# Side-chain choices in a minibinder for an NAD(P)H-binding protein

The target is an NAD(P)H-binding protein from Bacilli, possibly a single domain of it.

Target sequence: MNITIFGANGGIGQFVTKLAIDKGHNVTAVLRPNSKMIEKMRMDVIYAELNQQDQISKAIENADVIINAIGPSLDMSRKLKGTPIADGLQNIISAMNKQKRKRLIIIGTPTLTSKEDKSHITTILPKVMAKILYPNAYREMKKMENIIYASNIDWTVVRFINPNLKTNGNGYDYVFGDKNGKLSISRFNIANFIVEESMQDKFIKRMPIVFNK

Starting binder: MSEEVRRAARELLEYLEENSPAGARQFRRLLRHLARDDDFASLTAAEQIDILEAFADNFAQPDGSEASAQAFAY

Structure prediction before any mutation:
């Protein structure tokens, strides 16, 4: 498949990129212009800021699936800032609409709320943490939520809590926010879930919360 | 908050005051926000106490705010 990955050298994006290449997909990695720390892999690279609409359009012109692995940074500043991550998501969706691309996989946390969510630890703790400790990230995720629900594309939001490198290799499981899950996920298991979803289209217009078995 | 939750909060705050005065100040600020938070209010008392304990553990660390950011980085 032709897969375009935004944030391909990020904490989660690098695992998604490597796994997609290892599975034989044609990857186009979209990186910020100052990103020189990506591993050399067999893929196409396009450099773009999230506000460069022409470069975004070029990056997705042959894509079967678009993956947005860009999330807001966690900082505790209470100074009002813009929402460049959410604005970037809107720019990606706008380019997709113009080119009639439909499939988008987005990373997020339970701060980005699903209509299927019930109140329990896995849906409430991340939201409260972001709201109180990381207000800029909170505003980004709530704006992303509004953008996603206003869109008319085949989106999936892969949500996770406390991503780390710790895993016992037992794989992953998921819930839709309707039931409690677990509070830990490896970035490797997130990447496996995302690449599997790009091939299977199981969770169109749903927001699974993924966790380590 | 229920009385059970308020008691747990007082006990955690007393612990922090003895072991991390800076953490205690952060925890007091947190409690004021939680008292008005509708998402927090939607949980059971047991779930609320679990959240309070998680925050107190993070604020007890010498670099609590930085440790919390790393543990919850998305």

All structures here are computed, as is each verdict on whether a mutation strengthens, weakens or maintains binding; nothing is measured.

## Helices 2, 3 and 5

What happens when F40I and A71S are made together? Binder Phe40 only grazes target Ile124 and Val128, and binder Ala71 only grazes target Asn162. Predicted affinity falls, and the starting design remains the incumbent. The model cannot place this variant reliably, so contacts offer no explanation, and neither mutation can be blamed alone.

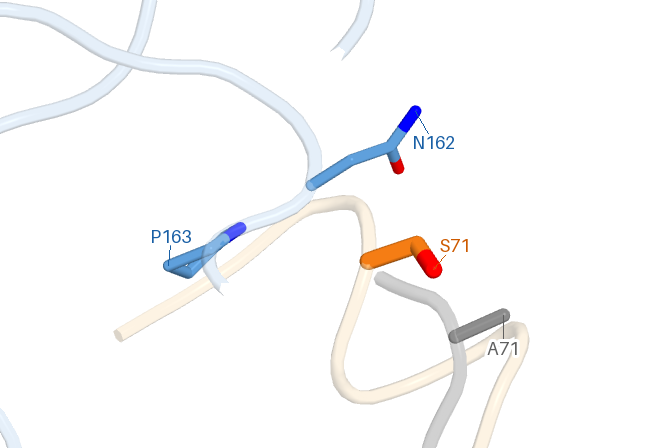
A71S near target Asn162 and Pro163, with the old side chain in gray, the new one in orange and the target's residues in blue. The close-ups each come from a single predicted structure, whose polar contacts are dashed; the discussion ignores those that don't recur across predictions.

How about H33R with S65V? In helix 2, His33 rests on target Ile132, while Ser65 in helix 5 meets target Met76. The prediction hardly moves, and the pair is set aside. Both new side chains keep the old partners, although a backbone hydrogen bond between binder Ser68 and target Tyr134 disappears.

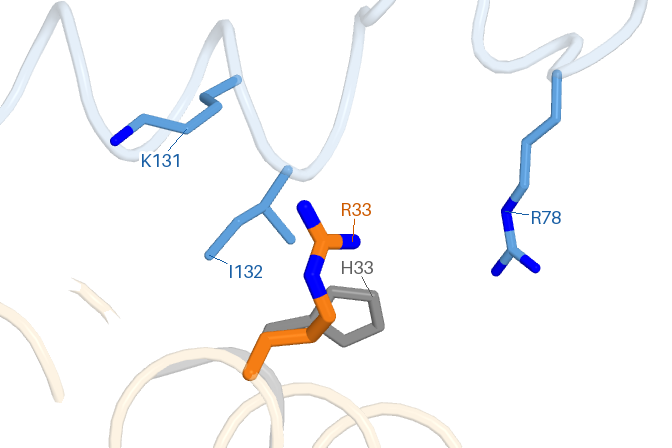
H33R beside target Arg78, Lys131 and Ile132.

What does A71F do, putting a ring where a methyl group in helix 5 scarcely reaches target Asn162? It is expected to help, and this variant becomes the incumbent. Phe71 lies against target Met129, Ile161 and Asn162, and its backbone hydrogen-bonds to that of Asn162. Next door, binder Phe72 gains target Thr109, Ala130 and Tyr134, though the Ser68 bond is again lost. The ring probably fills a largely nonpolar space that alanine leaves open, settling its neighbour too.

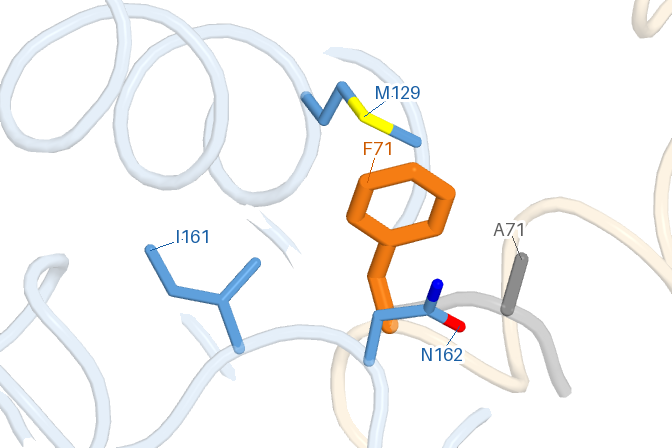
A71F among target Met129, Ile161 and Asn162, with the old binder laid onto the new pose.

Does L34V matter, given that Leu34 in helix 2 leans on target Ile132? The result is a predicted loss, so leucine stays. Valine still reaches Ile132, but binder Ser42 and Leu43 lose touch with target Ser119. A shorter, beta-branched side chain is less suited to a helix and may shift the segment that follows.

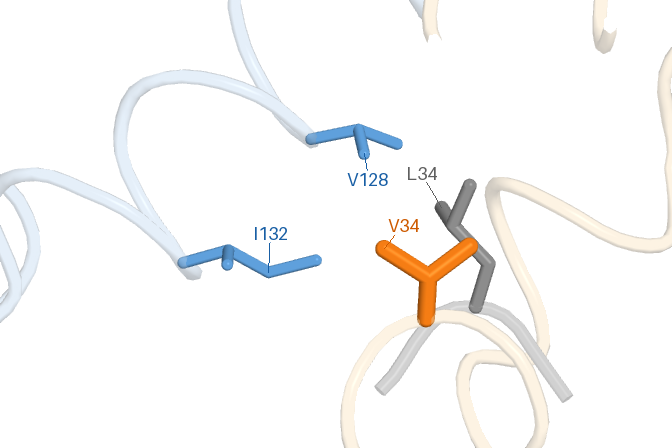
L34V next to target Val128 and Ile132.

What of H33R alone, replacing the histidine that touches target Ile132? Predicted binding is about level, and the incumbent stands. Arginine keeps that contact, and binder Phe55 picks up target Val128, but the new positive charge sits near target Arg78. Added packing and repulsion may cancel, or both may be minor.

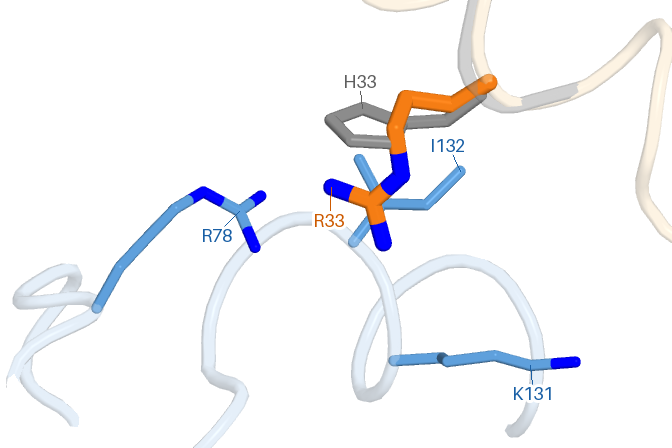
H33R with target Arg78, Lys131 and Ile132 around it.

## Helices 4 and 5

Suppose F55N and F71I come together: what follows? Phe55 in helix 4 covers target Leu125 and Met129, while Phe71 touches target Met129, Ile161 and Asn162. By the model, this variant is far less likely to bind, and both phenylalanines are retained. No dependable bound arrangement emerges. Removing both rings around Met129 plausibly dismantles a hydrophobic cluster, but each mutation's share is unknown.

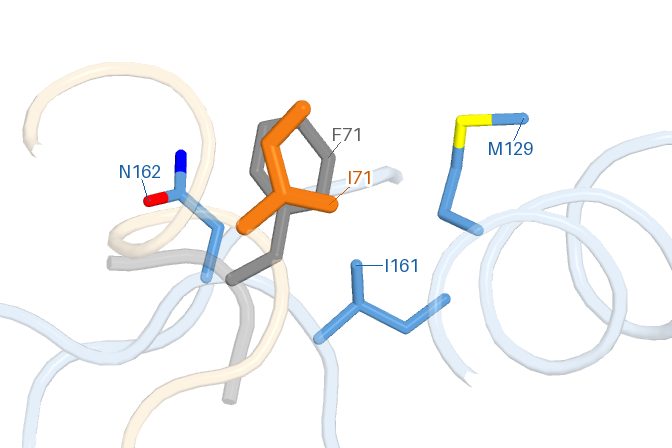
F71I near target Met129, Ile161 and Asn162.

How does S65V fare by itself? In the incumbent, Ser65 is linked to target Tyr134 by a backbone hydrogen bond. Predicted affinity rises, and Val65 is carried forward. The bond survives, and valine adds contact with target Met76, a reasonable partner for a nonpolar side chain. The same mutation showed no benefit when paired with H33R and lacking Phe71, so its value seems to depend on the rest of the binder.

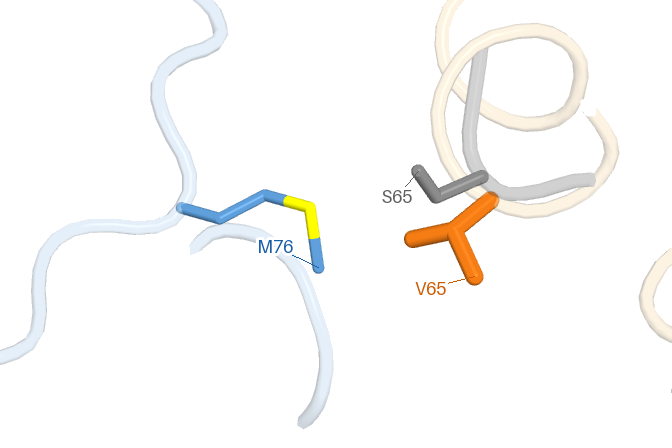
S65V beside target Met76.

What would you expect from I51V with N58I, both in helix 4? Ile51 touches target Ile121 and Leu125, whereas Asn58 has no consistent partner. The variant is far superior by the score and takes over as incumbent.

Val51 keeps only Leu125, and Ile58 merely brushes target Met129 and Leu133. Around them, binder Ala54 gains target Leu125 and binder Phe55 gains target Val128 and Ile132, while binder Leu34 lets go of Ile132. Helix 4 may now sit more snugly along the target's hydrophobic helix, though the credit cannot be divided between the mutations.

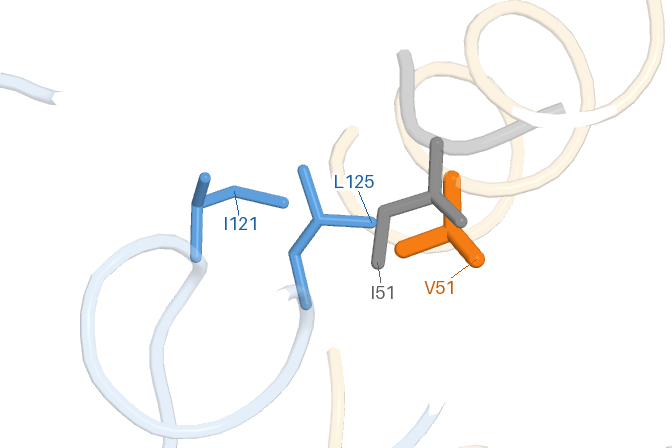
I51V facing target Ile121 and Leu125.

## Helix 3 and the adjoining loop

What comes of trading a charge for a ring with D39F? Asp39 lies against target Ile124 and Lys127 and forms salt bridges with target Lys127 and Lys131. The mutation is expected to hurt and is dropped. Phenylalanine touches target Lys127 and Val128 but cannot pair with a charge. Binder residues 33, 34 and 37 gain contacts, while Ser42, Leu43 and Glu47 lose theirs with target Ser119, His120 and Ile121, respectively. The new packing apparently cannot replace an acid between the lysines.

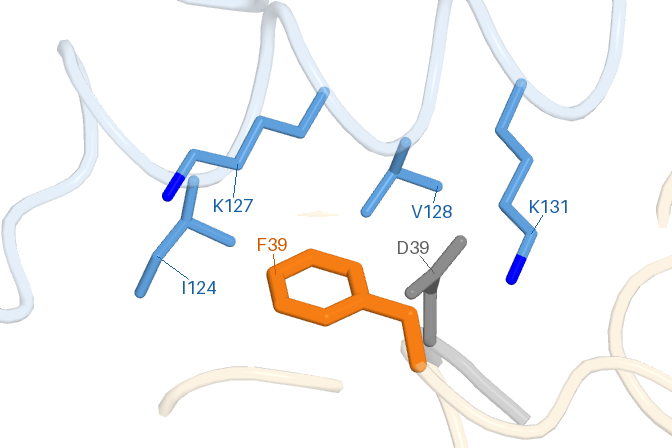
D39F with target Ile124, Lys127, Val128 and Lys131, the old binder superimposed on the new pose.

And L43N, in the loop where leucine nestles against target His120 and Ile124? Predicted affinity falls steeply, so the incumbent keeps Leu43. Asparagine hydrogen-bonds to target Ser119, and binder Gln26 and Arg29 find new contacts. However, binder Asp37 loses its salt bridge to target Lys131, and Asp39 its packing against target Ile124 and Lys127. Leucine probably holds this region in place through hydrophobic contact, whereas a polar group must give up water to make its new bonds.

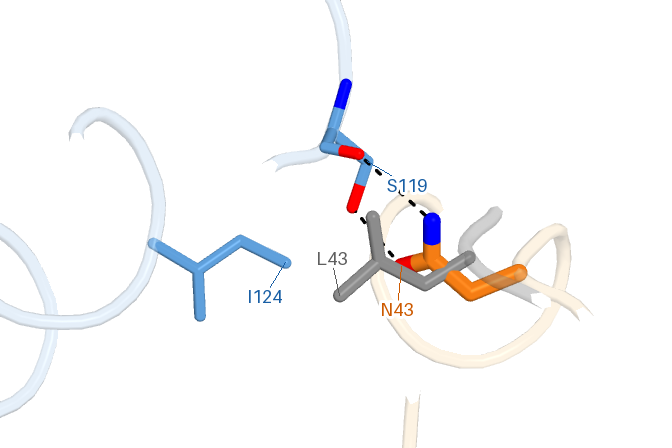
L43N by target Ser119 and Ile124, with the old binder overlaid on the new pose.

## The C-terminal end and the helical faces

What is the effect of F72T? Binder Phe72, in helix 5, is surrounded by target Leu74, Thr109, Pro126, Met129, Ala130, Tyr134 and Ile161. This variant is inferior by the score and is not kept. Threonine only skims part of that pocket, and binder Tyr74 loses its packing against target Ile12. The small polar side chain likely leaves the space underfilled.

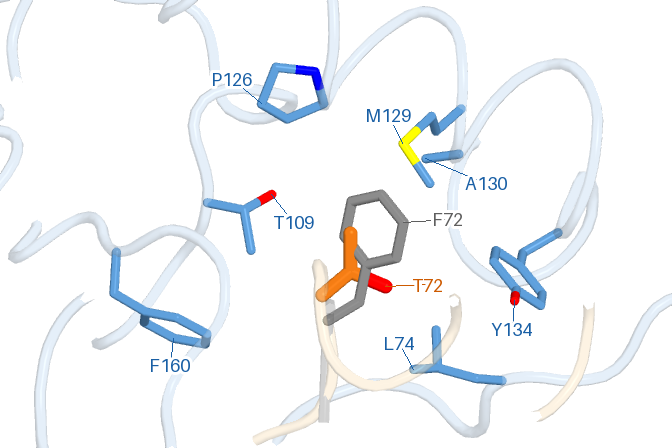
F72T amid target residues including Leu74, Thr109, Pro126, Met129 and Tyr134.

Does A54V change anything where Ala54 in helix 4 meets target Leu125? The model sees little difference, and alanine stays. Valine touches the same leucine, while binder Ala69 parts from target Leu74 and binder Phe72 from target Ile161. The extra bulk appears to be tolerated without reaching anything new.

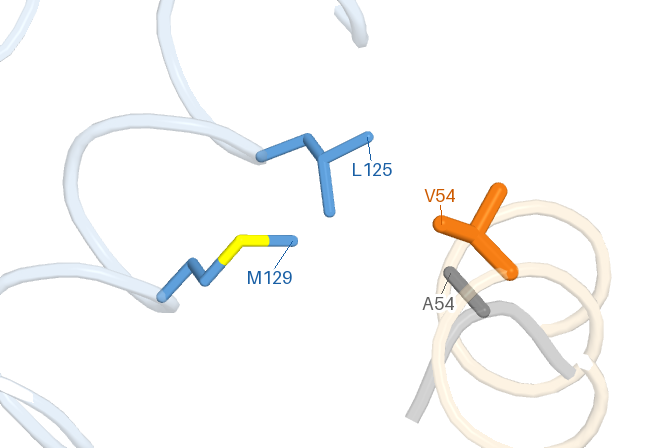
A54V alongside target Leu125 and Met129.

What about S42T, at the helix 3 serine that hydrogen-bonds to target Ser119? Predicted affinity holds steady, leaving the incumbent in place. Threonine makes the same bond, presumably because it also carries a hydroxyl. Elsewhere, target Ile132 exchanges binder Phe55 for Leu34.

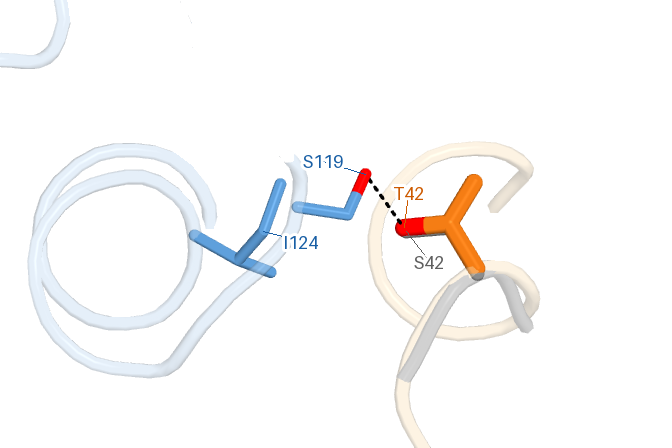
S42T close to target Ser119 and Ile124.

How does the C-terminus respond to Y74F? Binder Tyr74 lies among target Ile12, Ala69 through Pro72, Ile107, Met141 and Phe160. It hydrogen-bonds to the backbone of Ile107 and has backbone hydrogen bonds with target Ile12 and Arg187. The two designs are roughly tied by the score, and tyrosine is kept.

Phenylalanine gives up the Ile107 and Arg187 bonds but occupies much the same site, bonding backbone to backbone with target Gly11 and Ile12. The hydroxyl therefore looks dispensable.

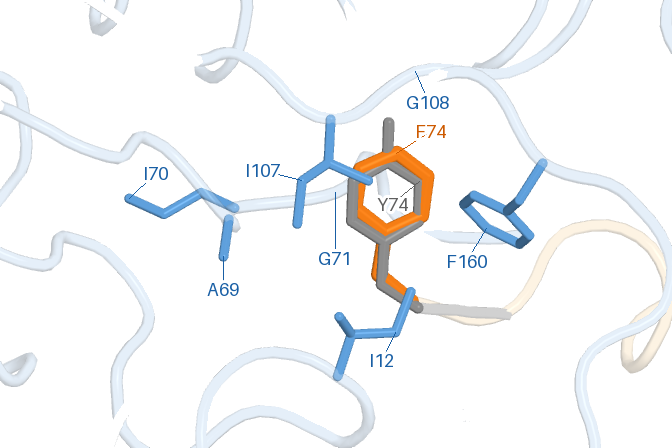
Y74F among target residues including Ile12, Ile70, Ile107, Gly108 and Phe160.

Where does F55W lead? Phe55 now spans target Val128, Met129, Ile132 and Leu133. There is no clear predicted gain or loss, and the incumbent holds. Tryptophan covers target Leu125, Val128 and Met129, while binder Arg29 and Leu30 take up target Leu133. Other contacts lapse, including the bond from binder Val65 to target Tyr134, so the larger ring seems mainly to redistribute the packing.

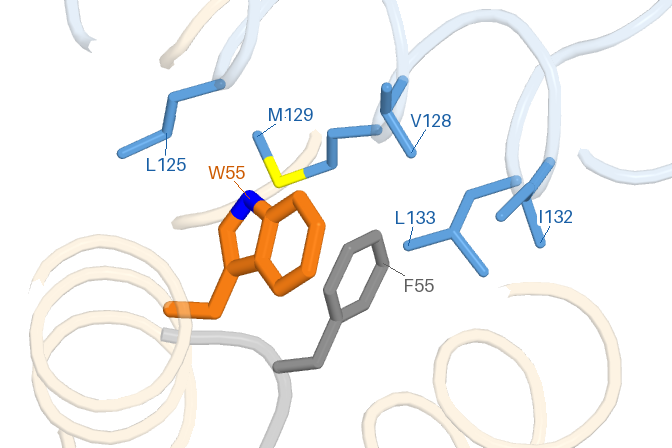
F55W against target Leu125, Val128, Met129, Ile132 and Leu133.

What does A35S bring to helix 2, where Ala35 makes no lasting contact with the target? Expected binding is essentially unchanged, and the mutation is not adopted. Serine finds no partner either, which is probably why it matters so little.

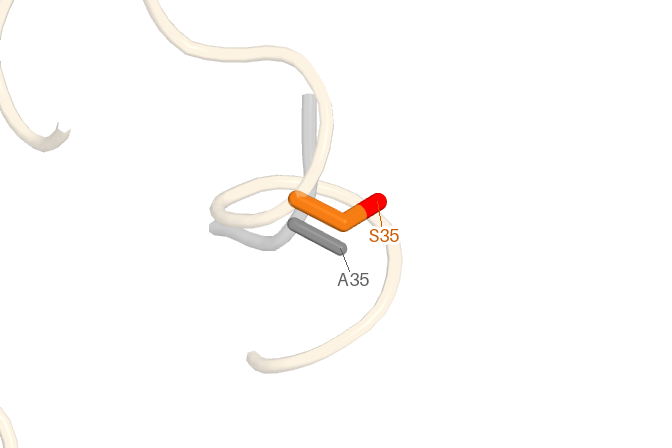
A35S, with no target residue near enough to draw.

## The whole interface

The best design overall carries I51V, N58I, S65V and A71F. By the model it is far more likely to bind than the start, and its interface is predicted with confidence.

Its sequence: MSEEVRRAARELLEYLEENSPAGARQFRRLLRHLARDDDFASLTAAEQIDVLEAFADIFAQPDGVEASAQFFAY

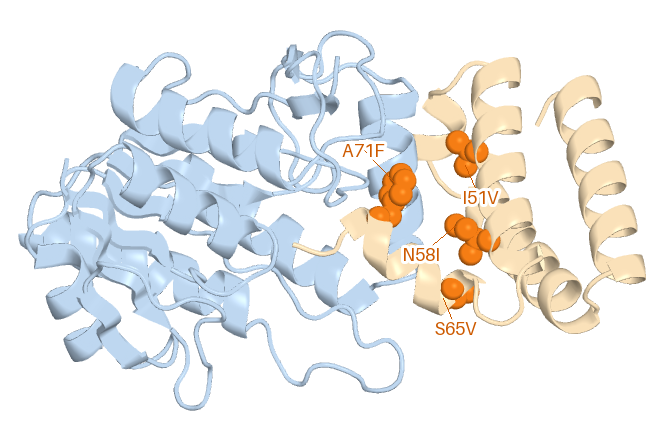
The whole final complex, with the target in pale blue, the binder in pale orange and the side chains that differ from the start as orange spheres.

What, then, does this target want? The predictions favor aromatic rings at binder positions 71 and 72, lying against target Met129, Ile161 and their neighbours, with either tyrosine or phenylalanine at binder position 74. They also favor a nonpolar face on helix 4 along target Leu125 to Leu133: Val51 together with Ile58, alanine or valine at 54, and phenylalanine or tryptophan at 55. With Phe71 present, valine is preferred to serine at 65.

Around helix 3, the modelled interface relies on binder Asp39, which pairs with target Lys127 and shares Lys131 with binder Asp37, and on hydrophobic Leu43 against target His120 and Ile124. Serine or threonine at binder position 42 serves target Ser119.

The predictions argue against making position 43 polar, exchanging the acid at 39 for a ring, shrinking Phe72 or Leu34, and removing the rings at 55 and 71 together. They also disfavor pairing F40I with A71S.